Engineer: The target is adenylate kinase from Acetivibrio thermocellus: MRLVLLGAPGAGKGTQAVVISQKYNVPHISTGDIFRSNIKNGTELGRKAKEYIDKGLLVPDELTVDIVKDRISQPDCKAGFILDGFPRTIYQAERLDEILKELNVELDCALNIYVPDEEIIKRMSGRRVCSKCGMSYHIVYNQPKVENICDSCNGELIQRDDDKEETVIQRLNTYHKQTEPLIEYYEKKGKLLTVHGQEGVDDTTKEVLNALSGVKL

The starting minibinder is: MSEEEERLEYIRELFRELMKELLKAVEKGKEREVLDEIFKRLRRVFKKPMTEEERELFNEFQGNVYALLGDEFLD

Predicted structure:
């Protein structure tokens, strides 16, 4: 199974990636994890990324494409993979198609986990985390026993600054401008599968696994 | 240079500085803390609705943040 994950922030891609990785026995590949690990460890890749950022430049699409090409060429990706956070642009998607063609393989599907913007805003803006231990809560869906107090360590529950409603709206705007066009791209290629993200993680998983069972490998 | 052009140049320089701060945070394992301070600052800078040009710069900045940290980190 060779899979691309699509979805807005807060759609539940990461949780489903773990489930899909276990079911199909393929690695979950996150380009952000690769970047952060290489920067933290001072690798050649990390140094290249730092050079662009230190010069006030964007991390170029070509560097990201090279990272993905190297990673999916590894032996553990021979039977497939799950790409998370890549592609993020049409250019990156076109480059991925070229890489797969060079490897004599095809993408099996682009799985889009769809959640309406209103629900994304509710999920993210209602999230609370313990300032001391990091345990996660939600003011509607997973309430603490005592308001604003962590059940585990009695620490204060806080709202992340990037979970505030106005910030979540901006995060959604970035998604709609840069990444959402990939839905049409993969639809036109006959590779798109769309699943509606449910309130319950288990219900979303059932929808995902059902949709993927129909994919011809 | 107009006030709009001066503000756009300020925003460009701000985003360059913030990406450098985020890079240093990644090296030290302090991404969450520094990112929270970045967004707190950005809410003060963007109190008013963004112009189309400001939004384009903001979208580019957020795209770079997502590329560096990954979607799952921001979820």

All structures and effects on binding here are computed rather than measured.

Binder M50 rests against target Q170, while L69 and F73 contact target R36. Would M50F+L69M+F73L change binding?

Analyst: No, predicted binding is essentially the same. M69 and L73 still meet target R36, suggesting some tolerance there. F50 only grazes target Q170, while binder F46 gains packing against E166 and T167. The starting design remains the reference.

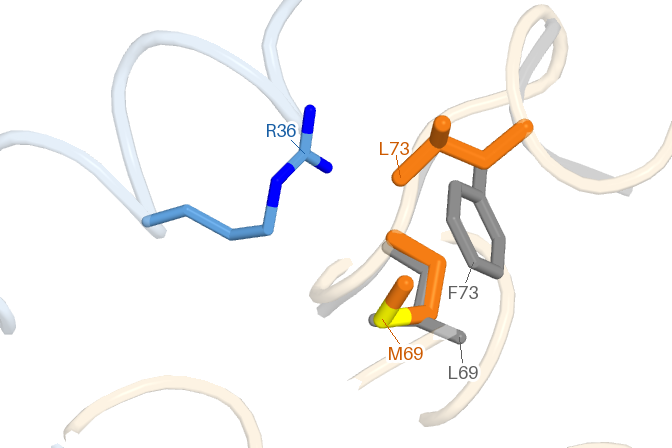
L69M and F73L beside target R36, with old side chains gray, new ones orange and target residues blue. Each close-up shows one of several predicted models, with close polar atoms joined by dashes; the text counts only contacts that most of the models share.

Engineer: Binder K40 touches target D161, and Y66 lies against target R88, R171 and T174. True or false: K40V+Y66E would boost affinity.

Analyst: False; predicted affinity goes down. E66 forms a salt bridge with target R88 but loses the ring's packing, and V40 hardly reaches D161. The new charge pair may not repay the lost surface.

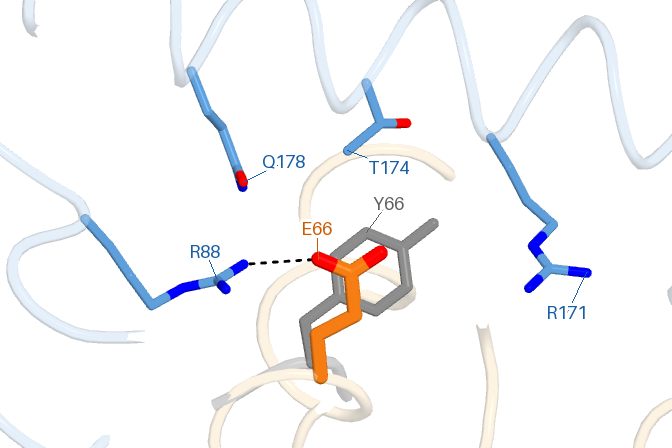
Y66E with target R88, R171, T174 and Q178.

Engineer: Binder R43 forms salt bridges with target D161 and E166, N59 hydrogen-bonds to N173 and T174, and L68 skims F35. What happens with R43K+N59D+L68I?

Analyst: Modelled binding probably deteriorates. D59 pairs with target K177 and I68 leans on F35, but K43 loses arginine's bridges while staying near the target's positive K164. That loss is a plausible cause, though it isn't isolated.

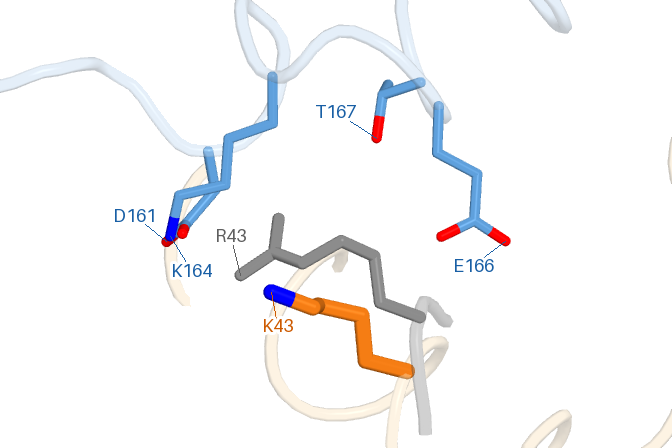
R43K with target D161, K164, E166 and T167.

Engineer: In the binder's third helix, A67 and L68 both lightly touch target G32 and F35. Would A67I+L68H alter binding?

Analyst: Yes, it is predicted to be far weaker. The mutant has no reliable placement on the target, so contacts cannot explain why.

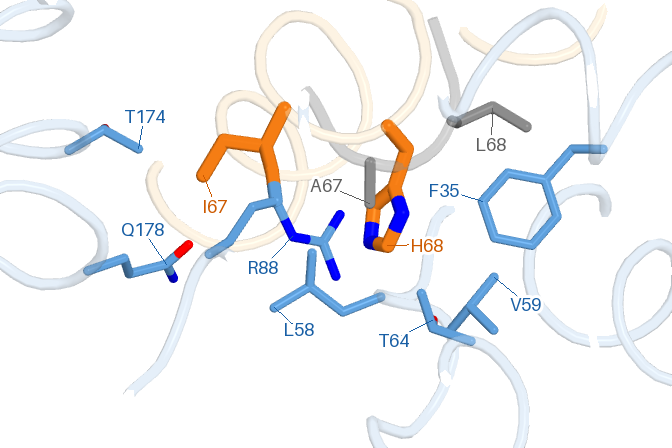
A67I and L68H with target residues including F35, V59, T64 and R88.

Engineer: On the same helix, G63 scarcely meets target R88, T174 and Q178, and N64 rests on L58. True or false: G63Q+N64Q would raise affinity.

Analyst: True, computed affinity goes up, and this becomes the reference. Q63 packs against target R88 and hydrogen-bonds to Q178. Q64 keeps target L58 and adds packing and a backbone hydrogen bond at V59. The longer polar side chains seem to span gaps.

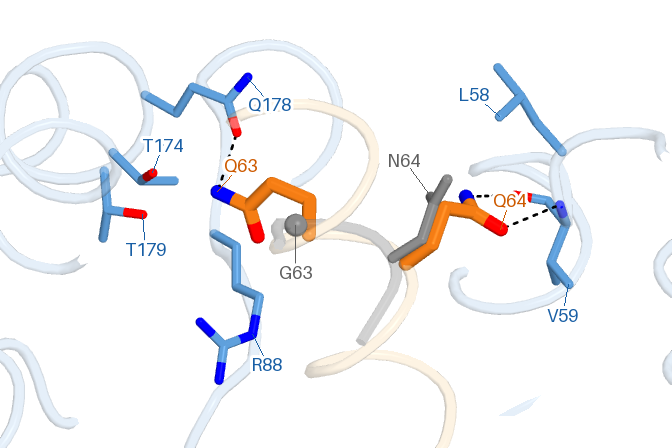
G63Q and N64Q with target residues including L58, V59, R88 and Q178.

Engineer: Binder Q62 lies against target R171 and T174, and Q64 holds L58 and V59. What happens with Q62M+Q64N?

Analyst: Predicted binding probably stays level, so the reference stands. M62 only brushes target T174, while N64 keeps L58 and the bond to V59's backbone. Neither glutamine appears essential.

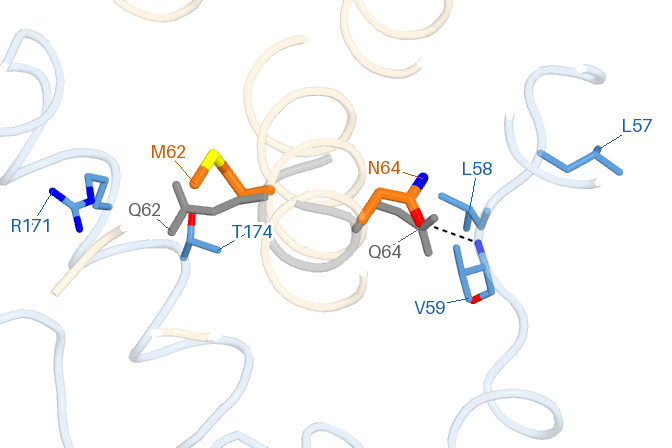
Q62M and Q64N with target L57, L58, V59, R171 and T174.

Engineer: Binder F39 sits against target D161, D162 and T167. In the binder's tail, D71 bridges to target K13 and R88 but lies near D84. Would F39Y+D71Q bind any differently?

Analyst: Yes, slightly more strongly in the prediction, and both substitutions carry forward. Y39 keeps the same partners. Q71 gives up its salt bridges, while binder Q63 gains a hydrogen bond to R88. Less repulsion from target D84 may offset the lost bridges.

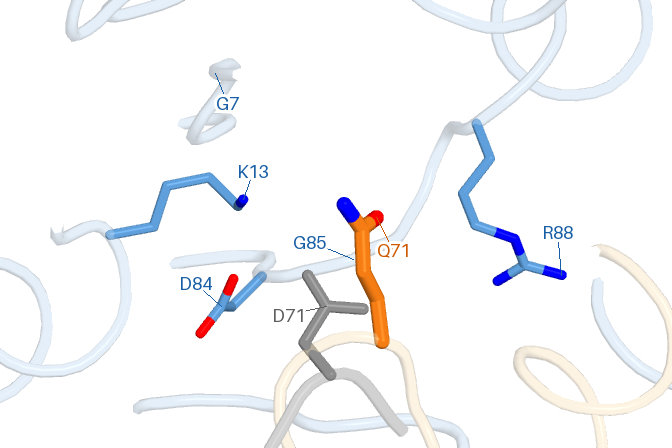
D71Q with target G7, K13, D84, G85 and R88.

Engineer: Binder E72 hydrogen-bonds to target S30 near the acidic D33 and D84, and Q64 still holds L58 and V59. True or false: Q64N+E72D would boost affinity.

Analyst: False; expected affinity falls. D72 keeps the hydrogen bond and the acidic neighbours but loses packing against target S30. This time N64 also lets go of target V59. Shortening both side chains may cost too much reach.

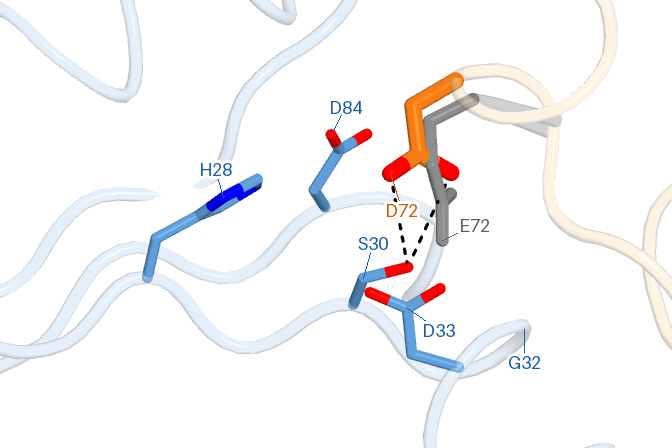
E72D with target H28, S30, G32, D33 and D84.

Engineer: G29, in a binder loop, grazes target K40. Binder N59 hydrogen-bonds to target T174, and L69 contacts R36. What happens with G29D+N59D+L69I?

Analyst: Modelled binding probably improves, making this the reference. D29 forms a salt bridge with target K40, D59 adds one with K177 while keeping T174, and I69 preserves the R36 contacts. Matching the target's lysines is the likely benefit, which suggests N59D was not behind the earlier decline.

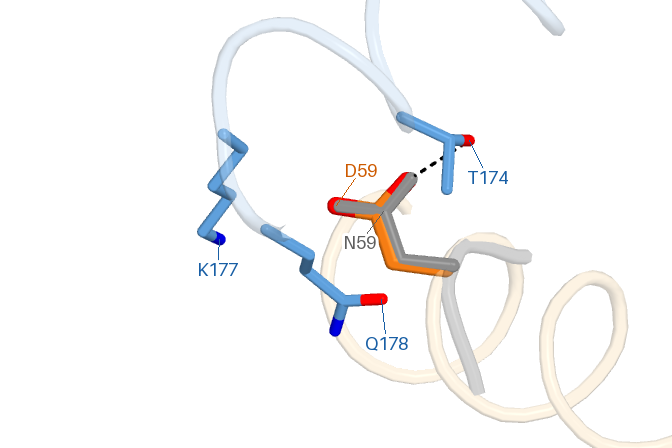
N59D with target T174, K177 and Q178.

Engineer: In the binder's second helix, D36 hydrogen-bonds to target D161's backbone, close to the charges of D161 and D162. Binder M50 touches target Q170. Would D36N+M50F change binding?

Analyst: Yes, it is predicted to strengthen, and the mutant becomes the reference. N36 keeps the hydrogen bond without the repulsion. F50 makes little contact, but binder F46 settles against target E166, T167 and Q170. Since M50F appeared earlier in a neutral mutant, charge relief seems the likelier cause, though neither substitution is tested alone.

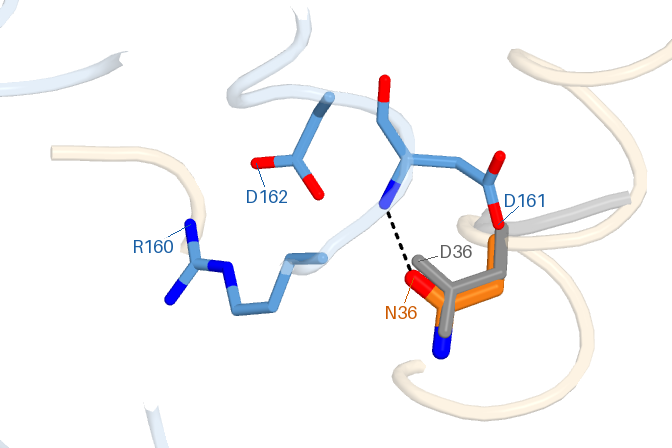
D36N with target R160, D161 and D162.

Engineer: Binder R43 bridges to target D161 and E166, Q63 hydrogen-bonds to R88 and Q178, and I69 meets R36. True or false: R43P+Q63M+I69L would increase affinity.

Analyst: False; computed affinity drops. P43 merely touches target E166, M63 trades hydrogen bonding for packing, and L69 contacts R36 as before. Lost polar contacts probably matter, and proline may also distort the second helix.

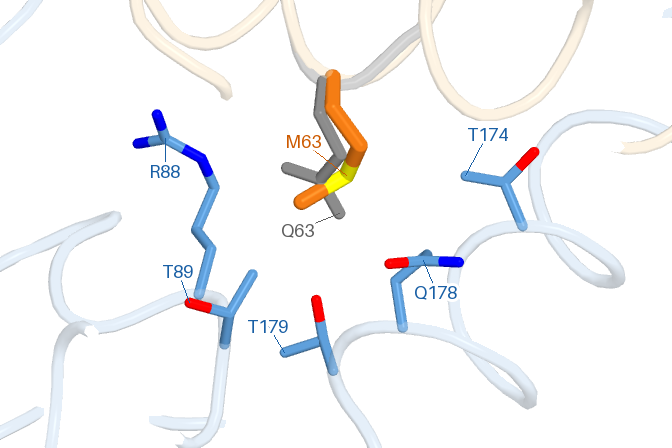
Q63M with target R88, T89, T174, Q178 and T179.

Engineer: Binder D59 engages target T174 and K177, while G70, just past the third helix, skims G32 and R36. What happens with D59N+G70D?

Analyst: Predicted binding probably deteriorates. N59 keeps target T174 but loses the K177 bridge. D70 bonds to target R36 and S30, yet sits near the negative D33, and binder I69 and E72 lose their own hydrogen bonds to R36 and S30. Either substitution could be responsible.

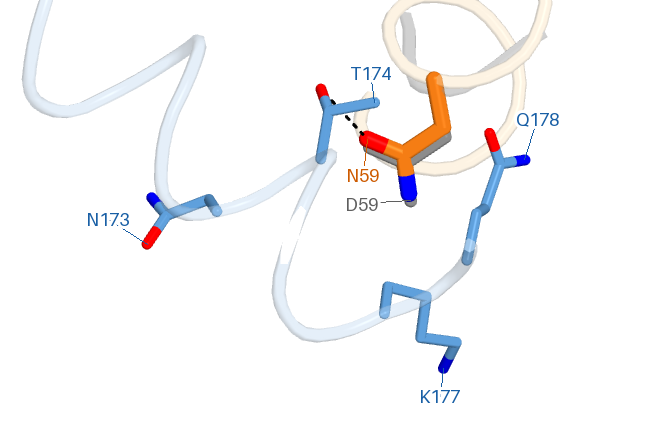
D59N with target N173, T174, K177 and Q178.

Engineer: Binder K40 rests on target D161, A67 lightly touches F35 and T64, and Q71 brushes K13 and R88. Would K40Y+A67Y+Q71F bind differently?

Analyst: Yes, far more weakly in the model. Y67 presses against target F35 and T64 and hydrogen-bonds to D61 and Q92, but the binder shifts, and its first helix loses packing at target I39, K40 and I53. Y40 has no stable partner, and F71 makes only faint contact. Both mutants enlarging A67 fare very poorly, hinting at limited room, although both carry other substitutions.

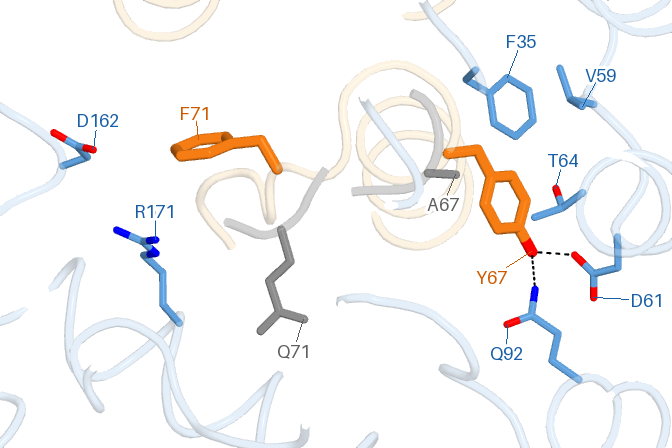
A67Y and Q71F with target residues including F35, D61, T64, Q92 and R171.

Engineer: In the binder's first helix, R16 touches target G56 and hydrogen-bonds to its backbone. Binder Q64 holds target L58 and V59. What happens with R16K+Q64N?

Analyst: Computed binding probably stays level, and the reference is unchanged. K16 still touches target G56 without the hydrogen bond, which appears dispensable. N64 retains target L58 and the bond to V59's backbone, as it did in the other neutral mutant carrying it.

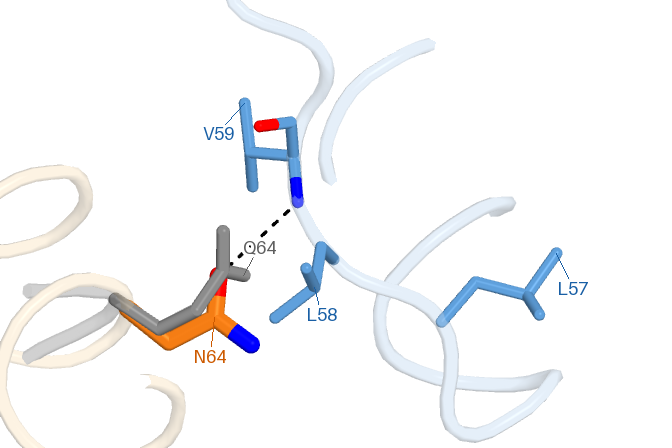
Q64N with target L57, L58 and V59.

Engineer: Which design comes out best overall?

Analyst: The one carrying G29D+D36N+F39Y+M50F+N59D+G63Q+N64Q+L69I+D71Q. It is predicted to bind far better than the start, with a confidently modelled interface. Its sequence is: MSEEEERLEYIRELFRELMKELLKAVEKDKEREVLNEIYKRLRRVFKKPFTEEERELFDEFQQQVYALIGQEFLD

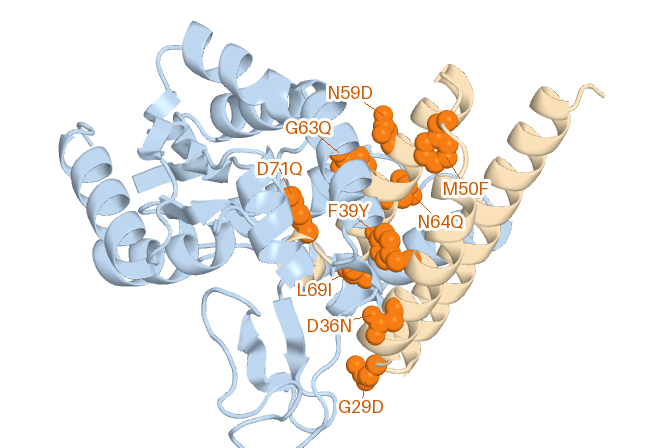
The final complex, with the target pale blue, the binder pale orange and side chains differing from the start as orange spheres.

Engineer: What does this target want from a binder?

Analyst: The predictions favor matching charge patch by patch, though individual roles are inferred from combined substitutions. That means acids at binder positions 29 and 59 facing target K40 and K177, arginine at 43 facing D161 and E166, and neutral amides at 36 and perhaps 71, beside target acids.

They also favor glutamine at binder 63 to reach target R88 and Q178, an amide at 64 bonding to V59's backbone, and aromatic packing from binder 39, 46 and 66. Binder L23 and V26, never varied, supply hydrophobic contact around target I39 and I53.

On the binder, the predictions argue against bulk at 67, lysine or proline at 43 and glutamate at 66, and more tentatively against aspartate at 70 or 72.